# Editing an antibody Fv against a Flavobacterium DUF4142 protein

The target is a DUF4142 domain-containing protein from Flavobacterium, possibly a single domain of it.

Target sequence (residues written without a prefix): MKKIFALLTLFFAFTMNVSAQDKGNVNELAKADIALLGKTVKLTAQDQTNLTALFAKKHEVLSTPNLSEERKKVVIKSIDAKLRATLSSENMAKVDANPELLKQLTQH

Starting Fv (heavy chain H: and light chain L:, each numbered sequentially): VH: QVQLVQSGAEVKKPGASVKVSCKAFGYRFRYYIIHWVRQAPGQGLEWVGWILPLYDDTNYAQKFQGRVTMTRDTSISTAYMELSRLRSDDTAVYYCAREHPVEYAFDIWGQGTMVTVSS VL: DIQMTQSPSSVSASVGDRVTIACRASESIDNNLNWYQQRPGKAPQLLIYASSILQSGVPSRFSGSGSGTDFTLTINSLQPEDFATYYCQQSYELPLTFGGGTKLEIK

Predicted starting complex, target first:
């Protein structure tokens, strides 16, 4: 009961804020993606900057109400390609060796 | 330095095919979607489709399904669009354009290829 | 398919004027709206993406606004090089679609 109420309270407070809060939410989610990726690869400051923008855009698009399955598939493939464009081949090989990480970074 | 360079103008008869090339310079070609957009004389812009060179993955506007084929040769950083069974209303300038590294916008455009279909 | 309607189809204006161009989507596209400038005989060039973000190298006299279905491009203090055709384009879903264009002519 308390856990469900606390989650609902956080959700309502979160949704009561306007677009500025929405932008903060995608940036926080992008930072979480960066932290998760950083457990597997060493990221330069430039990598972190570039990937924060990419992951924030991912979260913005994937959070769209009524997102079609066709558009979702397109977005997932686009994020995957752009991630591969950003990381070195050495770092991307480490990510490819971790399918759960790759799925989390590109699909969620 | 980043640019897309397209093949030269083509004149075709109805029923023929045309293949337009788009060579990329100054960036990692295989990782960026290439869109194809056409513009009939005096008209607006019309999306034809896209190719993601990394996976040889394509998506075509329904209007062109069955007549258009998009391919690439990653060894020479070149994308291709082939349009078959040409009609006079296929007369247009055909552009290739790169999808922005982060956003879903076209940040680099080729110079265009005029394709004229006349009897 | 999402239809994009631009208005006006043409506008005559003088150097130094302020011009606004409207673009309307047939359904909500959130902020997935891009603007392109096309000078006569040239390829289009990206001006604005995500409704309001200026592409690198675009002068600050250009601005974009809107979300959902209604969008505007504003050009403050028109310069001679701004006389061109402007297109909006939705990037929300396939097929990607463009507005019909707005030709900006010198008065």
């Amino acid at each position: 009961m308390k856990k469900i109420f606390a989650l609902l309270t956080l959700f309502f407070a979160f949704t009561m804020n306007v677009s500025a809060q929405d932008k903060g939410n995608v940036n926080e989610l992008a930072k979480a993606d960066i932290a998760l990726l950083g457990k597997t690869v060493k990221l330069t400051a430039q990598d972190q900057t570039n990937l924060t923008a990419l992951f924030a855009k991912k979260h913005e698009v994937l959070s769209t109400p009524n997102l079609s399955e066709e558009r979702k598939k397109v977005v997932i493939k686009s994020i995957d390609a752009k991630l591969r464009a950003t990381l070195s081949s050495e770092n991307m090989a480490k990510v490819d060796a971790n399918p759960e990480l790759l799925k989390q970074l590109t699909q969620h | 330095q980043v640019q897309l360079v397209q093949s030269g103008a083509e004149v075709k008869k109805p029923g023929a095919s045309v293949k337009v090339s788009c060579k990329a310079f100054g960036y990692r070609f295989r990782y960026y979607i290439i869109h194809w957009v056409r513009q009939a004389p005096g008209q607006g812009l019309e999306w034809v489709g896209w190719i993601l060179p990394l996976y040889d993955d394509t998506n075509y506007a329904q209007k062109f399904q069955g007549r258009v084929t998009m391919t690439r040769d990653t060894s020479i950083s070149t994308a291709y669009m082939e349009l078959s069974r040409l009609r006079s209303d296929d007369t247009a300038v055909y552009y290739c354009a790169r999808e922005h590294p982060v956003e879903y916008a076209f940040d680099i455009w080729g110079q265009g290829t005029m394709v004229t279909v006349s009897s | 398919d999402i239809q994009m309607t631009q208005s006006p189809s043409s506008v005559s204006a003088s150097v130094g004027d302020r011009v606004t161009i409207a673009c309307r989507a047939s359904e909500s596209i959130d902020n997935n709206l891009n603007w392109y400038q096309q000078r006569p005989g040239k390829a289009p060039q990206l001006l604005i993406y995500a409704s309001s973000i200026l592409q690198s190298g675009v002068p600050s006299r250009f601005s974009g606004s809107g979300s959902g279905t209604d969008f505007t491009l504003t050009i403050n203090s028109l310069q001679p090089e701004d006389f061109a055709t402007y297109y909006c384009q939705q990037s929300y879903e396939l097929p990607l679609t463009f507005g019909g264009g707005t030709k900006l002519e010198i008065k």

All structures and outcomes here are computed predictions, and none has been measured.

## 1. H:P101A and L:E93V

How do H:P101A and L:E93V together change binding to the target?

They erode predicted binding. In the starting design, H:P101 in CDR-H3 grazes target residues L54 and K82, while L:E93 in CDR-L3 grazes R71. The variant cannot be placed reliably on the target, and neither edit can be singled out. The starting Fv remains the working design.

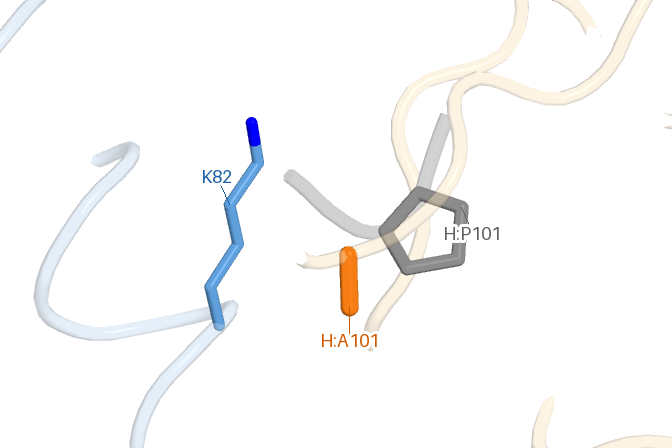
H:P101A is shown beside target K82, with the old side chain gray, the new one orange and the target blue. In every panel, a dashed line is a polar contact in that particular model; the text goes by what most predictions agree on, which may be fewer bonds.

## 2. L:L94E

Does binding drop with L:L94E?

Yes, it is predicted to drop sharply. This CDR-L3 leucine lightly touches E70 and V74. Glutamate puts a charge in place of a hydrophobic side chain, but without a dependable model of the complex, the contacts cannot explain the loss. The working design keeps its leucine.

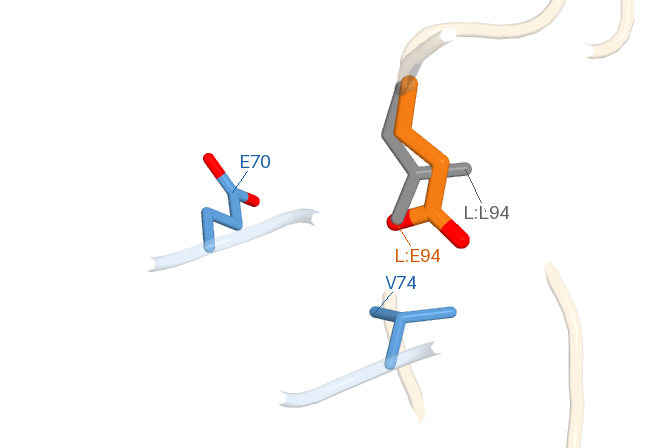
L:L94E is laid onto the earlier design's pose, near target E70 and V74.

## 3. H:D57E and H:P101A

Do H:D57E and H:P101A make the Fv a weaker binder?

Yes, far weaker in the prediction. H:D57 in CDR-H2 rests against K77 and forms a salt bridge with it. Glutamate keeps that charge on a longer side chain, while alanine removes proline's restraint on the CDR-H3 backbone. The new contacts are uncertain, and both edits are dropped.

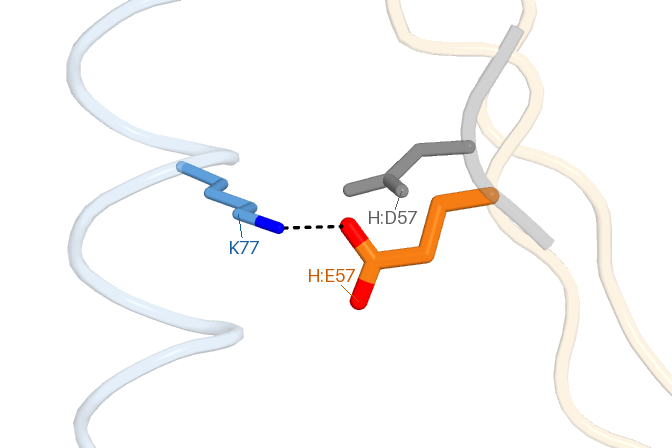
H:D57E is shown with target K77.

## 4. H:W50V and H:H100Q

Is it true or false that H:W50V with H:H100Q weakens binding?

True, modelled binding becomes much weaker, and neither edit is kept. H:W50 in CDR-H2 lies against V74, and the backbone of H:H100 in CDR-H3 hydrogen-bonds to K82. Valine may be too small to replace the tryptophan ring, but paired edits and an unreliable pose leave that unproven.

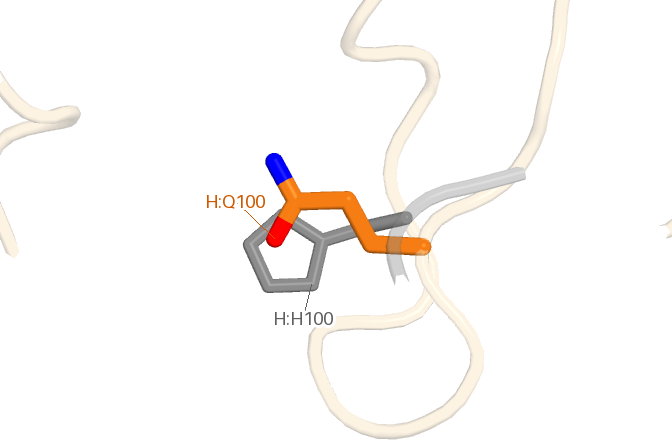
H:H100Q is laid onto the earlier design's pose, with no target residue close enough to draw.

## 5. L:E93Q

Is binding increased, decreased or unchanged by L:E93Q?

Decreased, according to the prediction. Glutamine keeps roughly the shape of glutamate but lacks its charge, so attraction to nearby R71 may matter despite their slight contact. No trustworthy pose confirms this, and L:E93 stays.

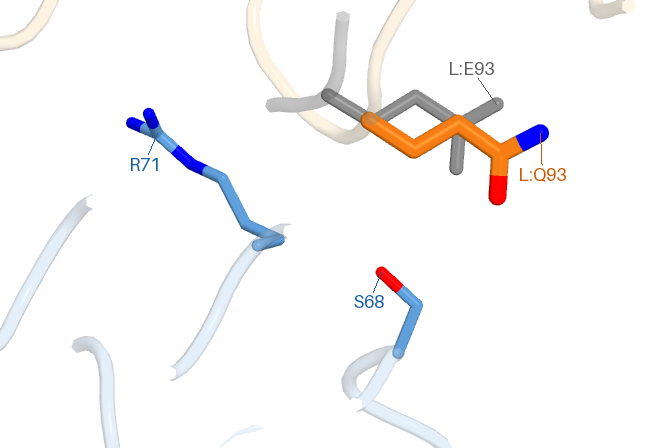
L:E93Q is shown with target S68 and R71.

## 6. L:I29V and L:Y92R

What do L:I29V and L:Y92R do to binding?

They boost predicted binding greatly, and both enter the working design. L:Y92 in CDR-L3 lies against T64 and hydrogen-bonds through its backbone to R71. Arginine instead bonds to the backbone of P65, and its long, hydrogen-donating side chain plausibly suits this target loop.

L:E93 also gains hydrogen bonds to the backbone and side chain of S68, and H:Y32 gains contact with K82, while H:Y55 loses its bond to R84. Neither residue at L:29 in CDR-L1 contacts the target steadily. That makes L:Y92R the likelier contributor, though no variant separates the two.

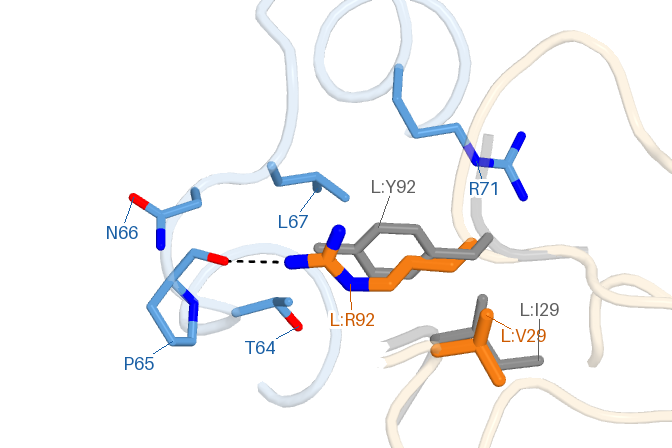
L:Y92R and L:I29V are shown with target T64, P65, N66, L67 and R71.

## 7. H:D57E

Does binding fall with H:D57E alone?

Yes, computed binding falls, so aspartate stays. Glutamate preserves both the packing and the salt bridge with K77, while elsewhere H:Y32 loses contact with K82. The shorter acid may fit better, although the local contacts do not show why.

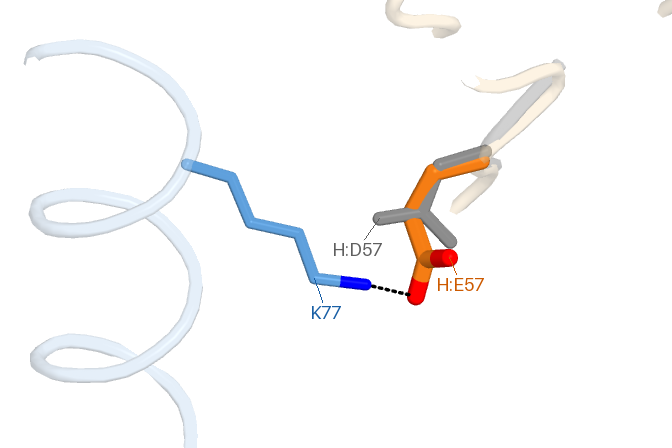
H:D57E is shown beside target K77.

## 8. H:E103F and L:L94D

Is the Fv a weaker binder with H:E103F and L:L94D?

Yes, it is expected to be much weaker. H:E103 in CDR-H3 lies along K57 and forms a salt bridge that phenylalanine cannot make. L:L94 now rests against E70, and aspartate puts a short acid there. Either change could hurt, but the variant's placement is unresolved. Both are discarded.

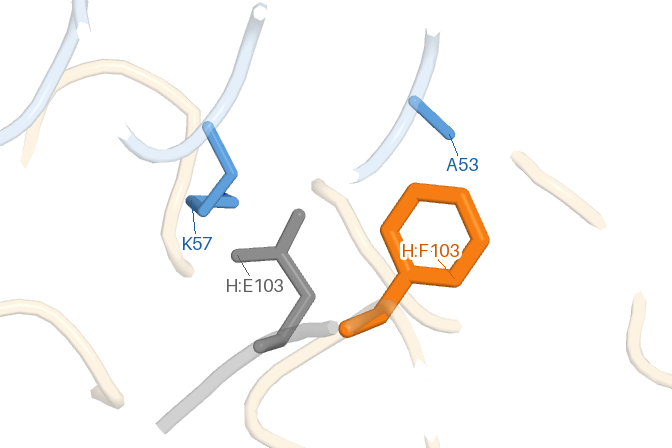
H:E103F is shown with target A53 and K57.

## 9. L:L94E

True or false: on the present working design, L:L94E weakens binding?

False, predicted binding strengthens, and the edit is carried forward. Leucine's contact with E70 gives way to a salt bridge between glutamate and R71. H:Y55 regains its bond to R84, although H:Y32 and H:P101 lose contacts with K82, and H:N59 loses a hydrogen bond to E70.

The same edit fares badly in variant 2, which lacks L:I29V and L:Y92R. Those edits may position CDR-L3, or balance its charge, so that glutamate can pair with R71.

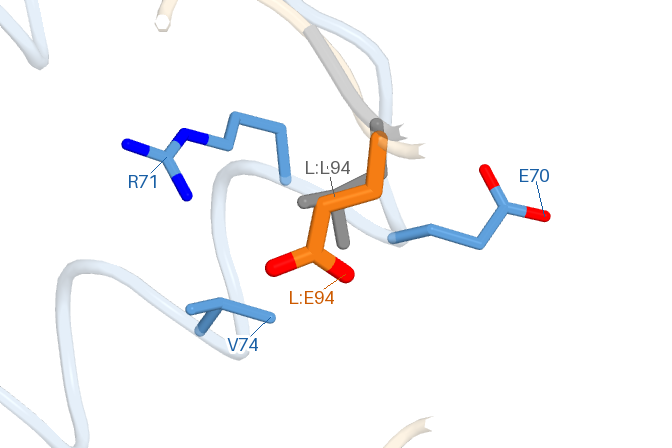
L:L94E is shown with target E70, R71 and V74.

## 10. H:I33F

Does H:I33F leave binding increased, decreased or unchanged?

Greatly decreased in the model, so isoleucine stays. H:I33 in CDR-H1 only brushes S78. Phenylalanine makes fuller contact with it, but H:D57 no longer packs against K77. The bulky ring may shift the fit along this target helix.

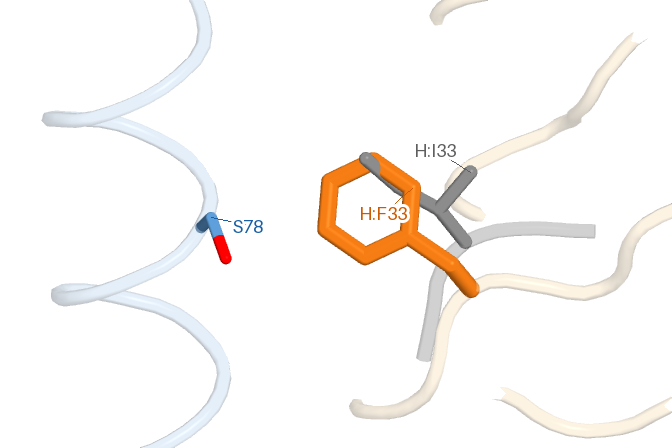
H:I33F is shown with target S78.

## 11. H:N59V

How does H:N59V affect binding?

It leaves predicted binding about as it is. Neither asparagine nor valine at this CDR-H2 position holds a steady contact. Elsewhere, new backbone hydrogen bonds from H:E103 to K82 and L:R92 to R71 may offset those lost from H:Y55 to R84 and L:E93 to the S68 backbone. The edit is not adopted.

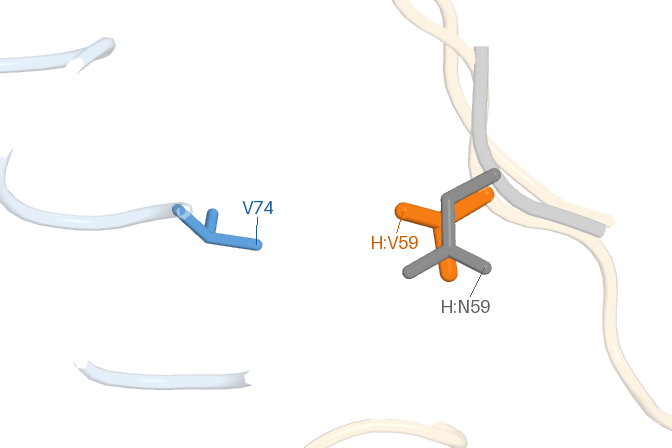
H:N59V is shown with target V74.

## 12. H:P101A and L:E93S

Does binding decline when H:P101A is paired with L:E93S?

Yes, modelled binding declines steeply, and both edits are set aside. L:E93 makes two hydrogen bonds to S68, which the shorter serine might not reach. However, the proline is lost too, and no reliable pose helps apportion the damage.

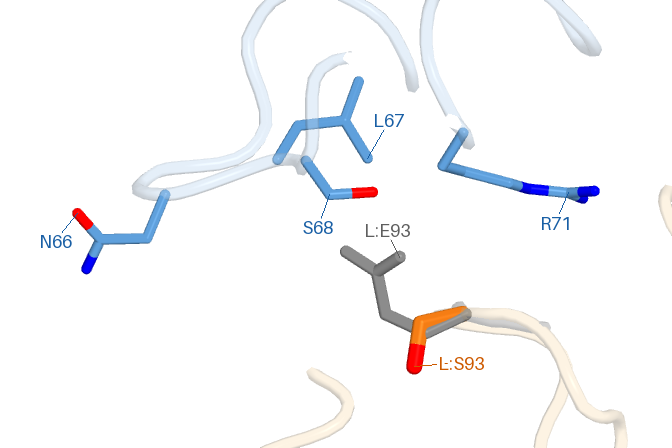
L:E93S is laid onto the earlier design's pose, near target N66, L67, S68 and R71.

## 13. H:L54F and H:N59S

Do H:L54F and H:N59S give a weaker binder?

Yes, a far weaker one is predicted, and neither edit is retained. H:L54 in CDR-H2 sits against the small A81, whereas phenylalanine leans on R84. H:Y55 loses its bond to R84, and L:E93 loses both bonds to S68. H:59 has no steady contact before or after, so the larger ring is the likelier cause, though it is not tested alone.

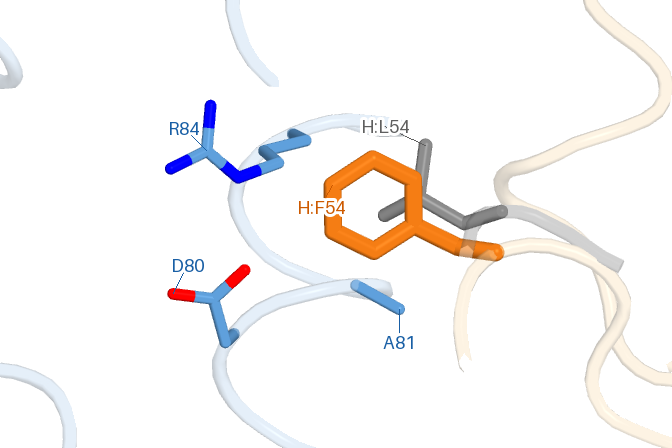
H:L54F is shown with target D80, A81 and R84.

## 14. H:E103F and L:E94N

Is it true that H:E103F with L:E94N weakens binding?

True, computed binding weakens, so both glutamates stay. Phenylalanine still lies against K57 and adds a backbone bond to K82, while asparagine hydrogen-bonds to R71, but both salt bridges disappear. H:Y31, H:V102 and H:Y104 also lose some packing. New hydrogen bonds from H:N59 to E70 and from L:N31 and L:N32 to K57 apparently do not compensate.

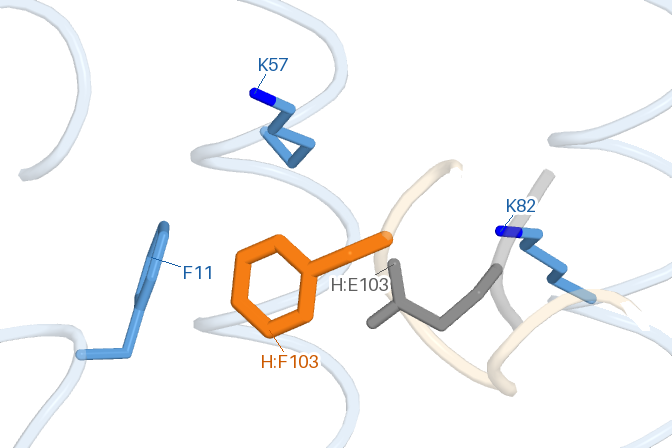
H:E103F is shown with target F11, K57 and K82.

## 15. H:P101A

With H:P101A alone, is binding increased, decreased or unchanged?

Sharply decreased in the prediction, with no convincing bound arrangement. Proline only skims target L54 and K82, so its value probably lies in shaping CDR-H3 for its neighbors. Its removal may also contribute to the losses in variants 1, 3 and 12. The proline stays.

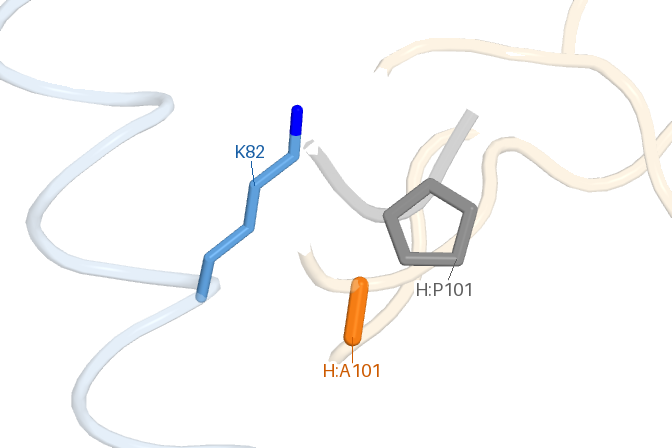
H:P101A is shown with target K82.

## 16. H:D57P and H:Y104K

What happens to binding with H:D57P and H:Y104K?

Predicted binding erodes severely, and both edits are dropped. Proline cannot replace the salt bridge from H:D57 to K77. H:Y104 in CDR-H3 nestles against K57, V61 and V75 and hydrogen-bonds to S78, whereas lysine would trade that ring for a positive charge near K57. Either could be responsible, and the new contacts are unknown.

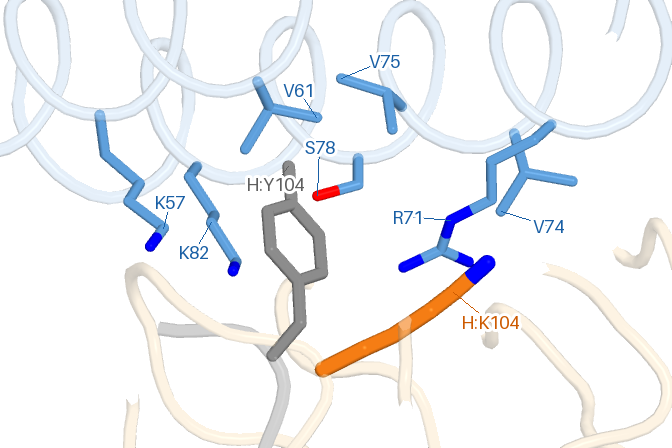
H:Y104K is laid onto the earlier design's pose, among target residues including K57, V61, V75 and S78.

## 17. H:Y55Q and L:R92D

Does binding drop with H:Y55Q and L:R92D?

Yes, it is expected to drop a long way, so the working design stands. H:Y55 in CDR-H2 rests on D80 and hydrogen-bonds to D80 and R84. L:R92 touches T64 and bonds to the P65 backbone. Losing the ring or replacing arginine with a short acid could disrupt these contacts, but the pose is too uncertain to tell.

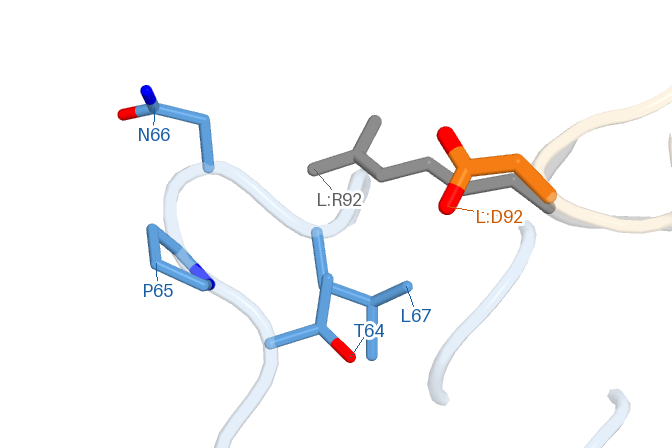
L:R92D is laid onto the earlier design's pose, near target T64, P65, N66 and L67.

## The best design

Variant 9 is the best overall, carrying L:I29V, L:Y92R and L:L94E. Its predicted binding is far better than that of the starting Fv, and its interface is modelled with moderate confidence.

Final sequence: VH: QVQLVQSGAEVKKPGASVKVSCKAFGYRFRYYIIHWVRQAPGQGLEWVGWILPLYDDTNYAQKFQGRVTMTRDTSISTAYMELSRLRSDDTAVYYCAREHPVEYAFDIWGQGTMVTVSS VL: DIQMTQSPSSVSASVGDRVTIACRASESVDNNLNWYQQRPGKAPQLLIYASSILQSGVPSRFSGSGSGTDFTLTINSLQPEDFATYYCQQSREEPLTFGGGTKLEIK

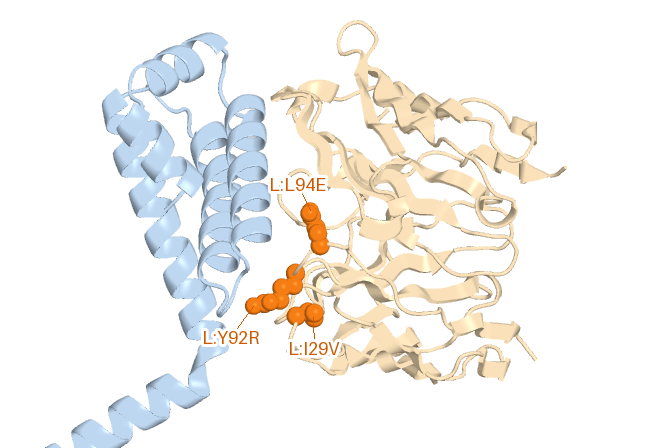
The final complex shows the target in pale blue and the binder in pale orange, with side chains that differ from the start as orange spheres.

## What this target wants from a binder

In CDR-L3, the predictions favor long, charged side chains: L:R92 at T64 and P65, L:E93 at S68, and L:E94 at R71. That last glutamate helps only in the design already carrying L:V29 and L:R92.

Along the target's helices, they favor acids facing lysines, with H:D57 at K77 and H:E103 at K57. H:E99 likewise pairs with K82 but is never varied. Aromatic H:W50, H:Y55 and H:Y104 and aliphatic H:L54 supply packing, although each is tested only in paired edits. Proline is favored at H:101 despite its slight contact, while H:59 tolerates valine.

The predictions argue against removing that proline, lengthening H:D57, neutralizing the interface acids, or adding a bulky ring at H:33 and probably H:54.